# Substitutions in a minibinder against Zophobas morio ribonuclease H

The target was ribonuclease H from Zophobas morio.

Target sequence: MKHLWRFFAGVDTTQTTQTMSIYSTPVVVYADGSFRNKKCGIGVYFPGDKSFSSREVSKVIDHHKLTNQVAELAACINAIEIAQEVGIQHLEVRTDSQYVVNSMSKWIHQWKPKNWKKIGKNCDIENKDLIMKLDDLCASTKVDWVHIPRNANKKANDLAQKATKHL

Starting binder sequence: KARTLLRLLKRLSKRVKDEDAKDDLDDLIAMVQVPIDVETDIMTISEVMDIFDDQIGQALRDRDDEETKEIIREIKEEAREILAQ

Structure prediction before any mutation:
């Protein structure tokens, strides 16, 4: 689906883009990961209009290391991938993982110059593959990382935990 | 140092029964581990303790035994010492 925003970007886009930018807000997505019963489940929830209601995610993911942090990173990866599939260019990812928010908004600027290595060791940081994947995704989509408390992330949490239950 | 705080947080995590509080605590453990790995500043420790006090401390308030309460006191004291330099 093409948005009017792209048309205005093509015709004297400076003024029209600025006007629409004043009234545009990022699309919001809620992401949560859960590690229960030796499974990583992810939940992704786009609130609001019907065009996103079929884009909820509740599934188990597979990875060579299964931890709560892996589930949290994977949920955010999936959320951004969905946003890109539907052409969203500016996304606000809300997560209850301060680890994810700090990884992507602070620590990544220290990791990249150090070639993703732990200090004083010639070994990779934890979860390097998932963090590099998030970094690649953020090159194509503007992502704002927002930490929210767990009780504000209930829908995504329910989706992630539903995925890890029996059957 | 931050390694002592990390050890205390891990001890607390093993005793916590509430799975949501345990997940929040494991996330904080990861946030402490990164400063150790990359020598980031003490600002991350302040963020960790703000979250700990706000979200985890309330969940653990009157439901825990004396050993768990002592670990919580040690965590707060260690964090205070780190932040005071």
């Amino acid at each position: 689906m093409k948005h009017l925003w792209r048309f205005f970007a093509g015709v004297d886009t400076t003024q029209t883009t600025q006007t629409m930018s004043i009234y545009s807000t990022p699309v919001v997505v809620y992401a949560d990961g859960s590690f229960r019963n030796k499974k990583c489940g992810i939940g992704v929830y786009f609130p609001g209009d019907k065009s996103f209601s079929s884009r909820e995610v509740s599934k188990v993911i597979d990875h060579h290391k299964l931890t709560n942090q892996v589930a949290e990173l994977a949920a955010c990866i999936n959320a951004i991938e969905i946003a890109q599939e539907v052409g969203i260019q500016h996304l606000e990812v809300r997560t209850d993982s301060q680890y994810v928010v700090n990884s992507m908004s602070k620590w990544i600027h220290q990791w990249k110059p150090k070639n993703w290595k732990k200090i004083g060791k010639n070994c990779d940081i934890e979860n390097k593959d998932l963090i590099m994947k998030l970094d690649d995704l953020c090159a194509s989509t503007k992502v704002d990382w927002v930490h929210i408390p767990r009780n504000a992330n209930k829908k995504a949490n329910d989706l992630a935990q539903k995925a890890t239950k029996h059957l | 140092k931050a390694r002592t705080l990390l050890r205390l947080l891990k001890r607390l995590s093993k005793r916590v029964k509430d799975e949501d509080a345990k997940d929040d605590l494991d996330d904080l453990i990861a946030m402490v581990q990164v400063p150790i790995d990359v020598e980031t500043d003490i600002m991350t420790i302040s963020e960790v303790m703000d979250i700990f006090d706000d979200q985890i401390g309330q969940a653990l308030r009157d439901r825990d035994d004396e050993e768990t309460k002592e670990i919580i006191r040690e965590i707060k004291e260690e964090a205070r010492e780190i932040l005071a330099q």

All structures and effects on binding described here were predicted computationally, and none was measured.

## 1. V34L

In the starting design, the first template, Val34 of binder helix 2 rested against target Trp107 and Trp111. The leucine mutant underperformed in silico and was discarded. Its binding mode was uncertain, but leucine may fit these aromatic rings less well than the shorter, β-branched valine.

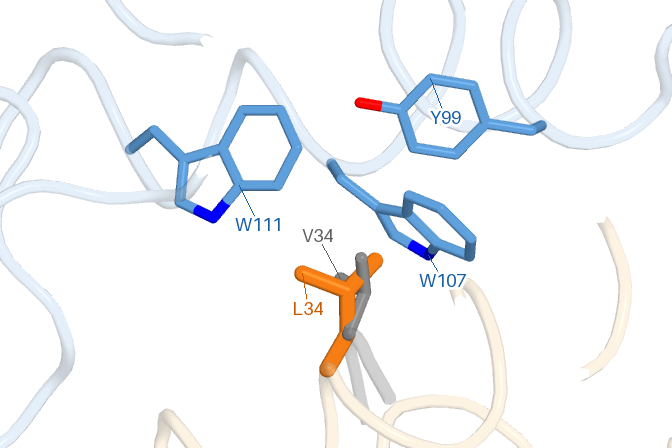
V34L beside target Tyr99, Trp107 and Trp111, with the old side chain gray, the new one orange and target residues blue. Dashes in these pictures mark polar contacts in a single prediction; the text follows the consensus of the predictions, so the two can differ.

## 2. V38L/E47Q

Binder Val38, at the end of helix 2, touched target Ile119, while Glu47 in helix 3 formed a salt bridge with target Lys106. This mutant outperformed the template by a wide margin in silico and replaced it.

Leu38 now lay against target Trp107 and Gln110, and Gln47 had no persistent partner. Binder Asp27 lost contact with target Ser97, as did binder Ala30 with target Gln69. Leucine's longer nonpolar reach may have outweighed these losses, although neither substitution was tested alone.

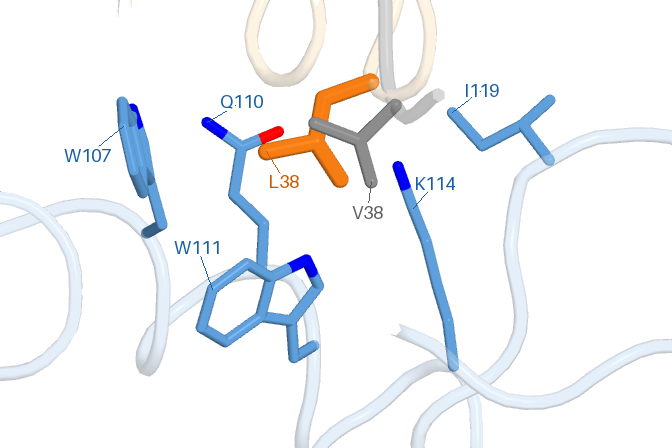
V38L among target Trp107, Gln110, Trp111 and Ile119.

## 3. D23Y/E39T

In the template, helix 2 residue Asp23 touched target Asn68, and loop residue Glu39 touched target Ile119. The pair underperformed severely in silico and was dropped.

Tyr23 contacted target Asn68, Glu72 and Arg150 and hydrogen-bonded to Glu72 and Asp96, whereas Thr39 lost the Ile119 contact. That loss, or the cost of shielding target carboxylates from water with a ring, may have exceeded the gains.

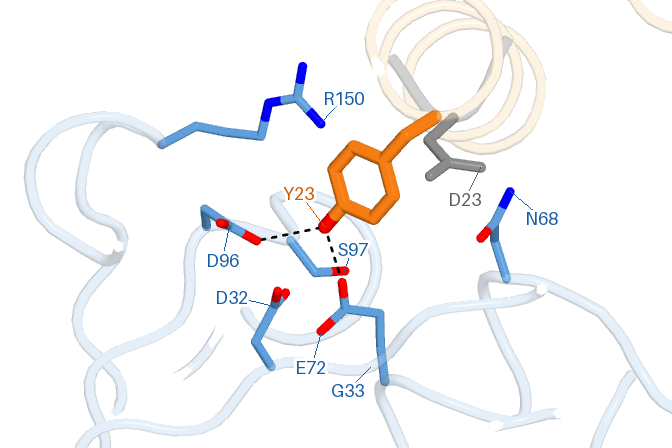
D23Y near target Asn68, Glu72, Asp96 and Arg150.

## 4. D20Y/E39F

Binder Asp20, in helix 2, made salt bridges with target Arg36 and Arg150, and binder Glu39 lay against target Ile119. In silico, the mutant greatly underperformed the template, which was retained. No reliable complex emerged, so the effect of removing two charges could not be separated from that of adding two bulky rings.

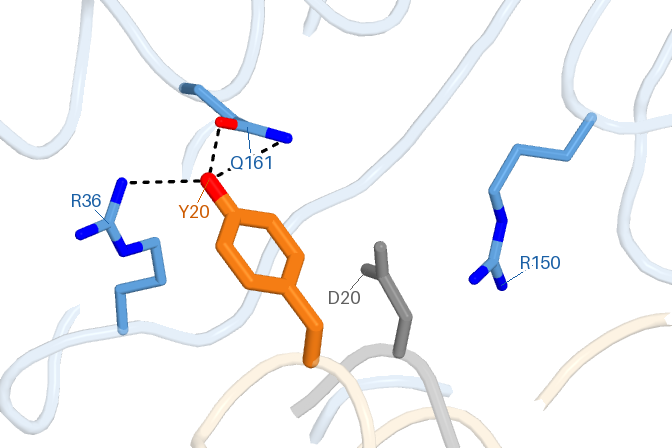
D20Y near target Arg36, Arg150 and Gln161.

## 5. V34I

Binder Val34 still sat against target Trp107 and Trp111. With isoleucine there, the mutant roughly matched the template in silico, and valine was kept. Ile34 preserved both tryptophan contacts and also reached target Tyr99. Since its isomer leucine had underperformed, albeit in the earlier template, β-branching may matter more here than size.

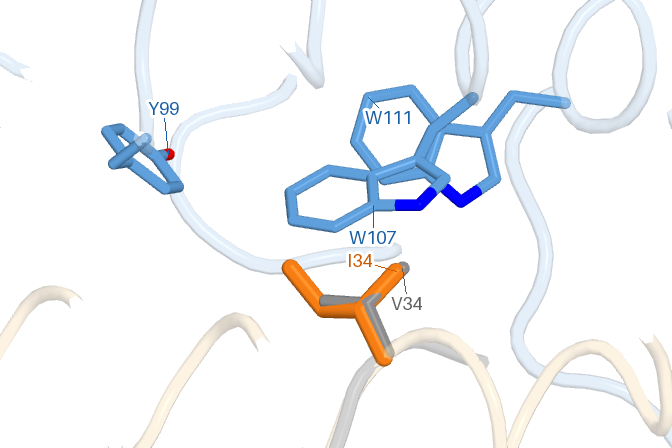
V34I beside target Tyr99, Trp107 and Trp111.

## 6. D27Y/D41E

Binder Asp27, midway along helix 2, hydrogen-bonded to the backbone of target Gln98, while loop residue Asp41 had no regular partner. The mutant underperformed heavily in silico and was set aside. It could not be placed on the target with confidence. A ring crowding out a compact hydrogen-bond acceptor seemed the likelier cause, but the conservative loop change could not be excluded.

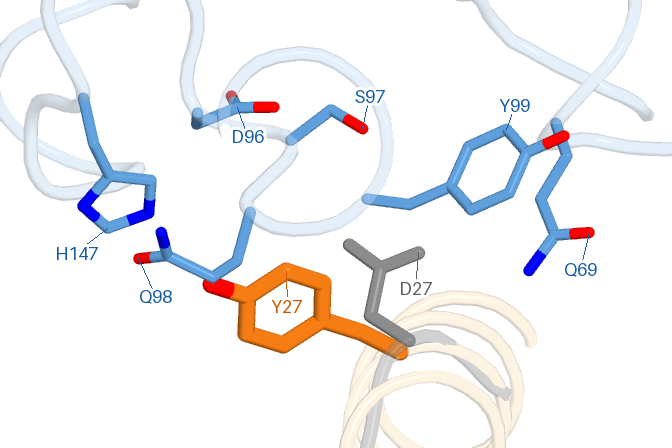
D27Y, with the mutant overlaid on the template's pose, near target Ser97, Gln98 and Tyr99.

## 7. E19Y/D27Y

Glu19, early in binder helix 2, leaned on target Arg36 and formed a salt bridge with it. Binder Asp27 bonded to the target Gln98 backbone. Replacing both gave a mutant that markedly underperformed in silico, leaving the template unchanged. Its orientation was unresolved, and the loss of either polar anchor could have been responsible.

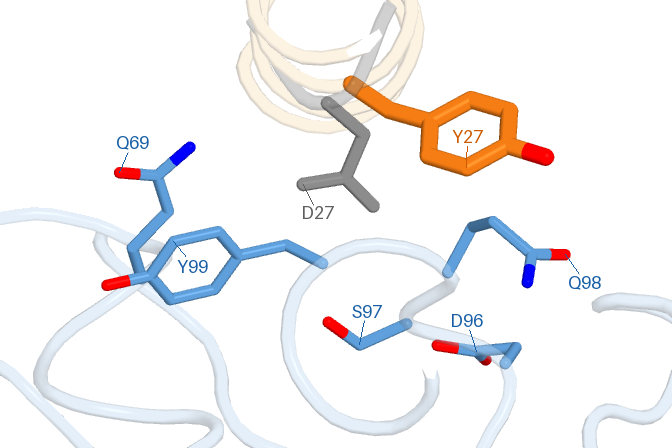
D27Y, with the mutant superimposed on the template's pose, beside target Gln69, Ser97, Gln98 and Tyr99.

## 8. A30P/L38D

Along binder helix 2, Ala30 touched target Tyr99, and Leu38 touched target Trp107 and Gln110. The template was kept, as this mutant underperformed it by far in silico.

Pro30 contacted target Gln69 and Tyr99. Asp38 hydrogen-bonded to target Trp111 and the Ile119 backbone, but neither it nor binder Pro35 remained against Trp107. Proline may have strained the helix, and a carboxylate was probably a poor exchange for leucine's hydrophobic packing.

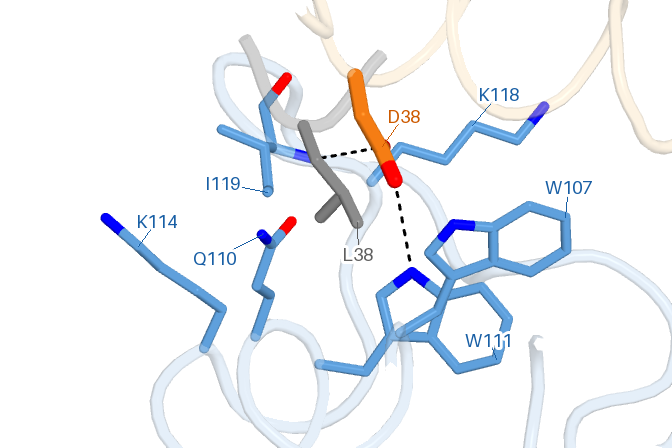
L38D among target Trp107, Gln110, Trp111 and Ile119.

## 9. D27S

This substitution altered only binder Asp27, the hydrogen-bond partner of the target Gln98 backbone. The mutant underperformed in silico and was not adopted. Ser27 bonded to target Asn68 and Gln69 instead. Serine was probably too short to reach the original partner, and its neutral hydroxyl is a weaker acceptor than a carboxylate.

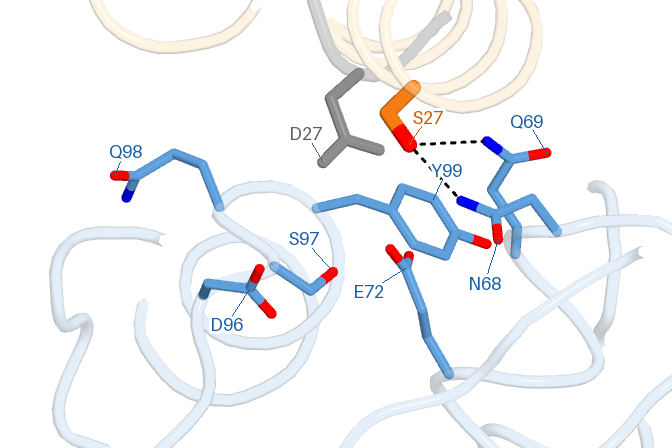
D27S near target Asn68, Gln69, Ser97 and Gln98.

## 10. D20Q/P35L

Binder Asp20 formed salt bridges with target Arg36 and Arg150, and Pro35, late in binder helix 2, lay against target Trp107. The mutant outperformed in silico and became the template.

Gln20 still touched Arg150 but made neither salt bridge, and Leu35 kept the Trp107 contact. Binder Asp27 regained its hydrogen bond to target Ser97, while binder Arg3 approached the like-charged target Lys121. Removing proline may have steadied the helix, though the two substitutions were not separated.

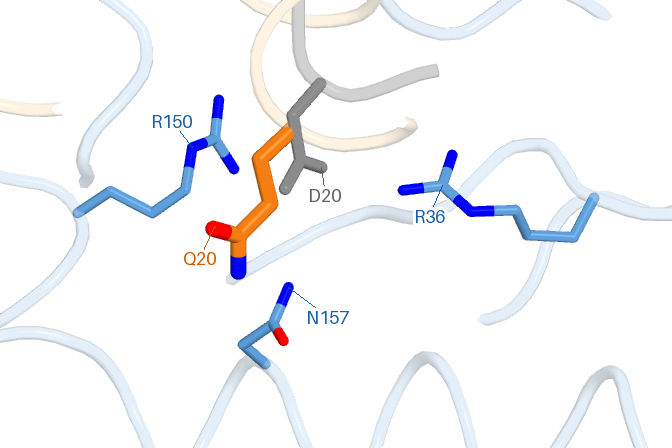
D20Q near target Arg36, Arg150 and Asn157.

## 11. A30G/Q55Y

Binder Ala30 nestled against target Gln69 and Tyr99, and Gln55 in helix 3 hydrogen-bonded to target His147. A large drop followed, and the mutant, having underperformed in silico, was rejected.

Gly30 only grazed its former neighbours, and Tyr55 found no stable partner. Binder Leu35 also lost contact with target Trp107. The missing methyl group, glycine's flexibility and the lost hydrogen bond could each have contributed.

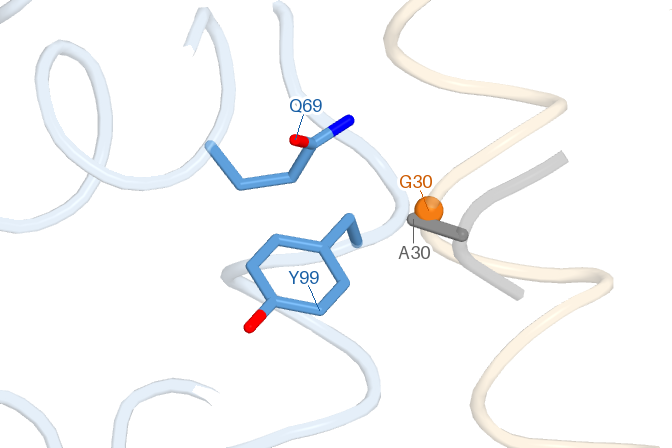
A30G beside target Gln69 and Tyr99.

## 12. D27Y/E39Y

By now, binder Asp27 hydrogen-bonded to target Gln69, Ser97 and the Gln98 backbone, whereas binder Glu39 merely brushed target Ile119. The double tyrosine mutant underperformed drastically in silico, and the template stood. No dependable binding mode was found. Tyr27 had accompanied this result with three different partners, suggesting that the polar site could not accommodate its ring, although it was never tested alone.

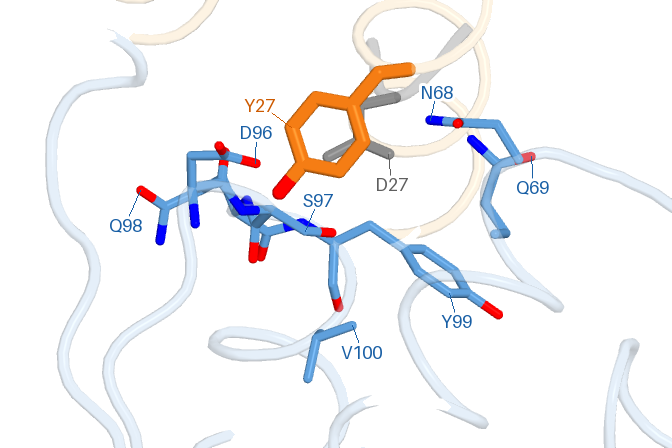
D27Y, with the mutant overlaid on the template's pose, among target Gln69, Ser97, Gln98 and Tyr99.

## 13. Q58K

Gln58, in binder helix 3, made only glancing contact with target Pro149 and Asn151. The lysine mutant outperformed the template in silico and was carried forward. Lys58 had no lasting target contact, and binder Asp27 lost its bond to target Gln69, so the contacts did not explain the gain.

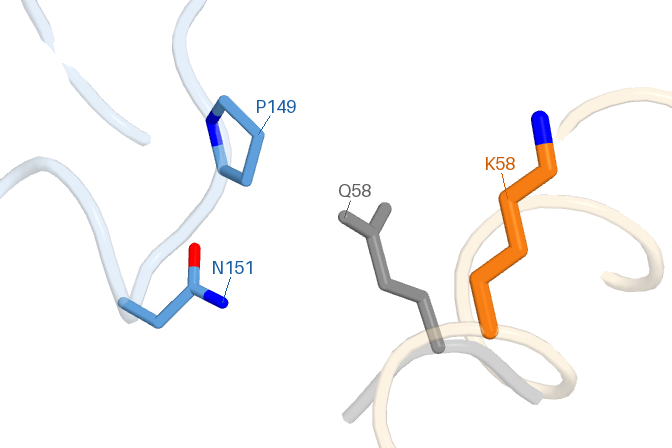
Q58K near target Pro149 and Asn151.

## 14. R61Y

Arg61, further along binder helix 3, had no consistent contact with the target. In silico, the tyrosine mutant underperformed, so arginine was retained.

Tyr61 likewise had no partner. Elsewhere, binder Leu35 lost target Trp107, while binder Asp37, Leu38 and Gln47 gained contacts with target Ile119, Trp111 and Gln98, respectively. These shifts offered no clear explanation.

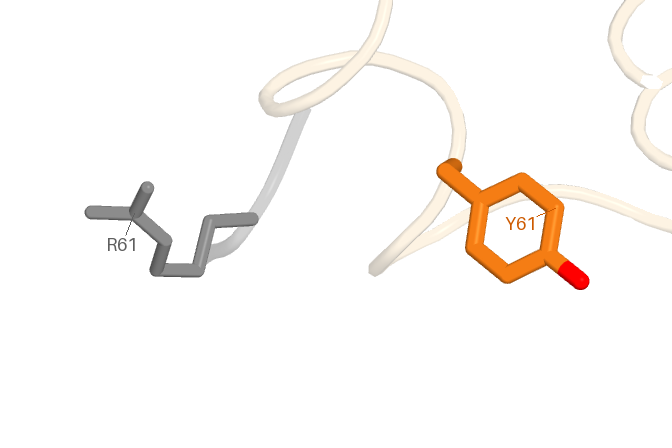
R61Y, with the template binder overlaid on the mutant's pose and no target residue close enough to draw.

## 15. I56T/R61Y

Neither Ile56 nor Arg61 of binder helix 3 steadily engaged the target. Changed together, they gave a mutant that underperformed sharply in silico and was discarded.

Neither new residue made steady contact either, though binder Leu38 gained target Ile119. The deficit exceeded that of R61Y alone, implicating I56T in this background, perhaps through poorer packing within the binder.

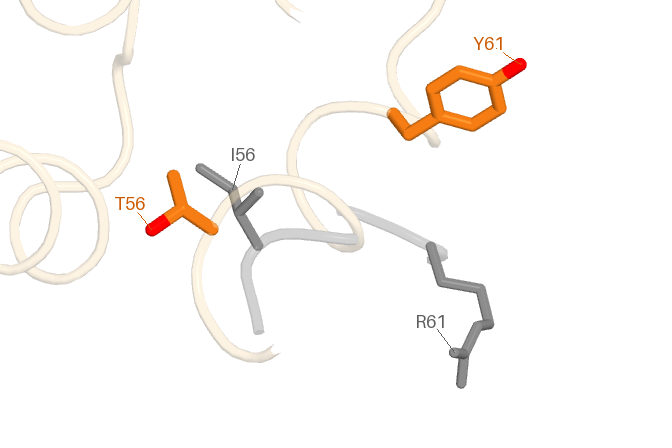
I56T/R61Y, with the template binder overlaid on the mutant's pose and no target residue within drawing range.

## Final design and predicted preferences

The best design was mutant 13, carrying D20Q/P35L/V38L/E47Q/Q58K. It far outperformed the starting binder in silico, with a confidently predicted interface.

Final binder sequence: KARTLLRLLKRLSKRVKDEQAKDDLDDLIAMVQVLIDLETDIMTISQVMDIFDDQIGKALRDRDDEETKEIIREIKEEAREILAQ

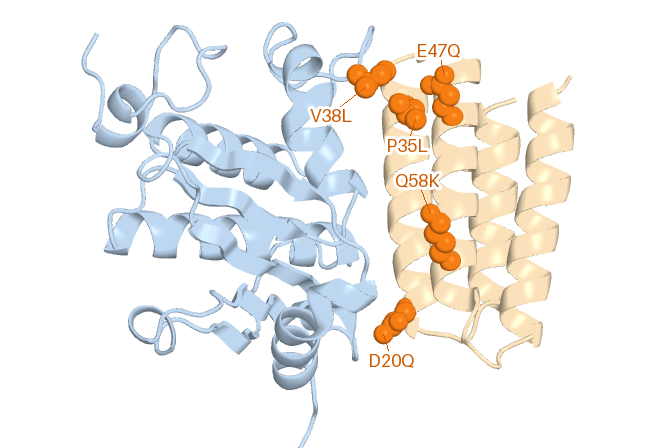
The final complex, with the target pale blue, the binder pale orange and side chains differing from the start as orange spheres.

The predictions favored an interface carried by binder helix 2. At its polar end, they favored keeping acidic Glu19 and Asp23 opposite target Arg36, and Asp24 opposite target Arg150, while position 20 tolerated neutral glutamine. Position 27 was best served by aspartate, which bonded to target Ser97 and the backbone of Gln98 and Tyr99.

Further along, the predictions favored nonpolar side chains against target Tyr99, Trp107 and Trp111: alanine at 30, valine or isoleucine at 34, and leucine at 35 and 38, with both leucines introduced in paired substitutions. Binder Met31, on the same patch, and Asp37, paired with target Lys118, were never varied. In helix 3, lysine was preferred to glutamine at 58.

The predictions disfavored Leu34, Ser27 and Tyr61 individually. On the weaker evidence of double mutants, they also argued against aromatic residues at 19, 20, 23, 27, 39 and 55, proline or glycine at 30, aspartate at 38, and threonine at 39 or 56.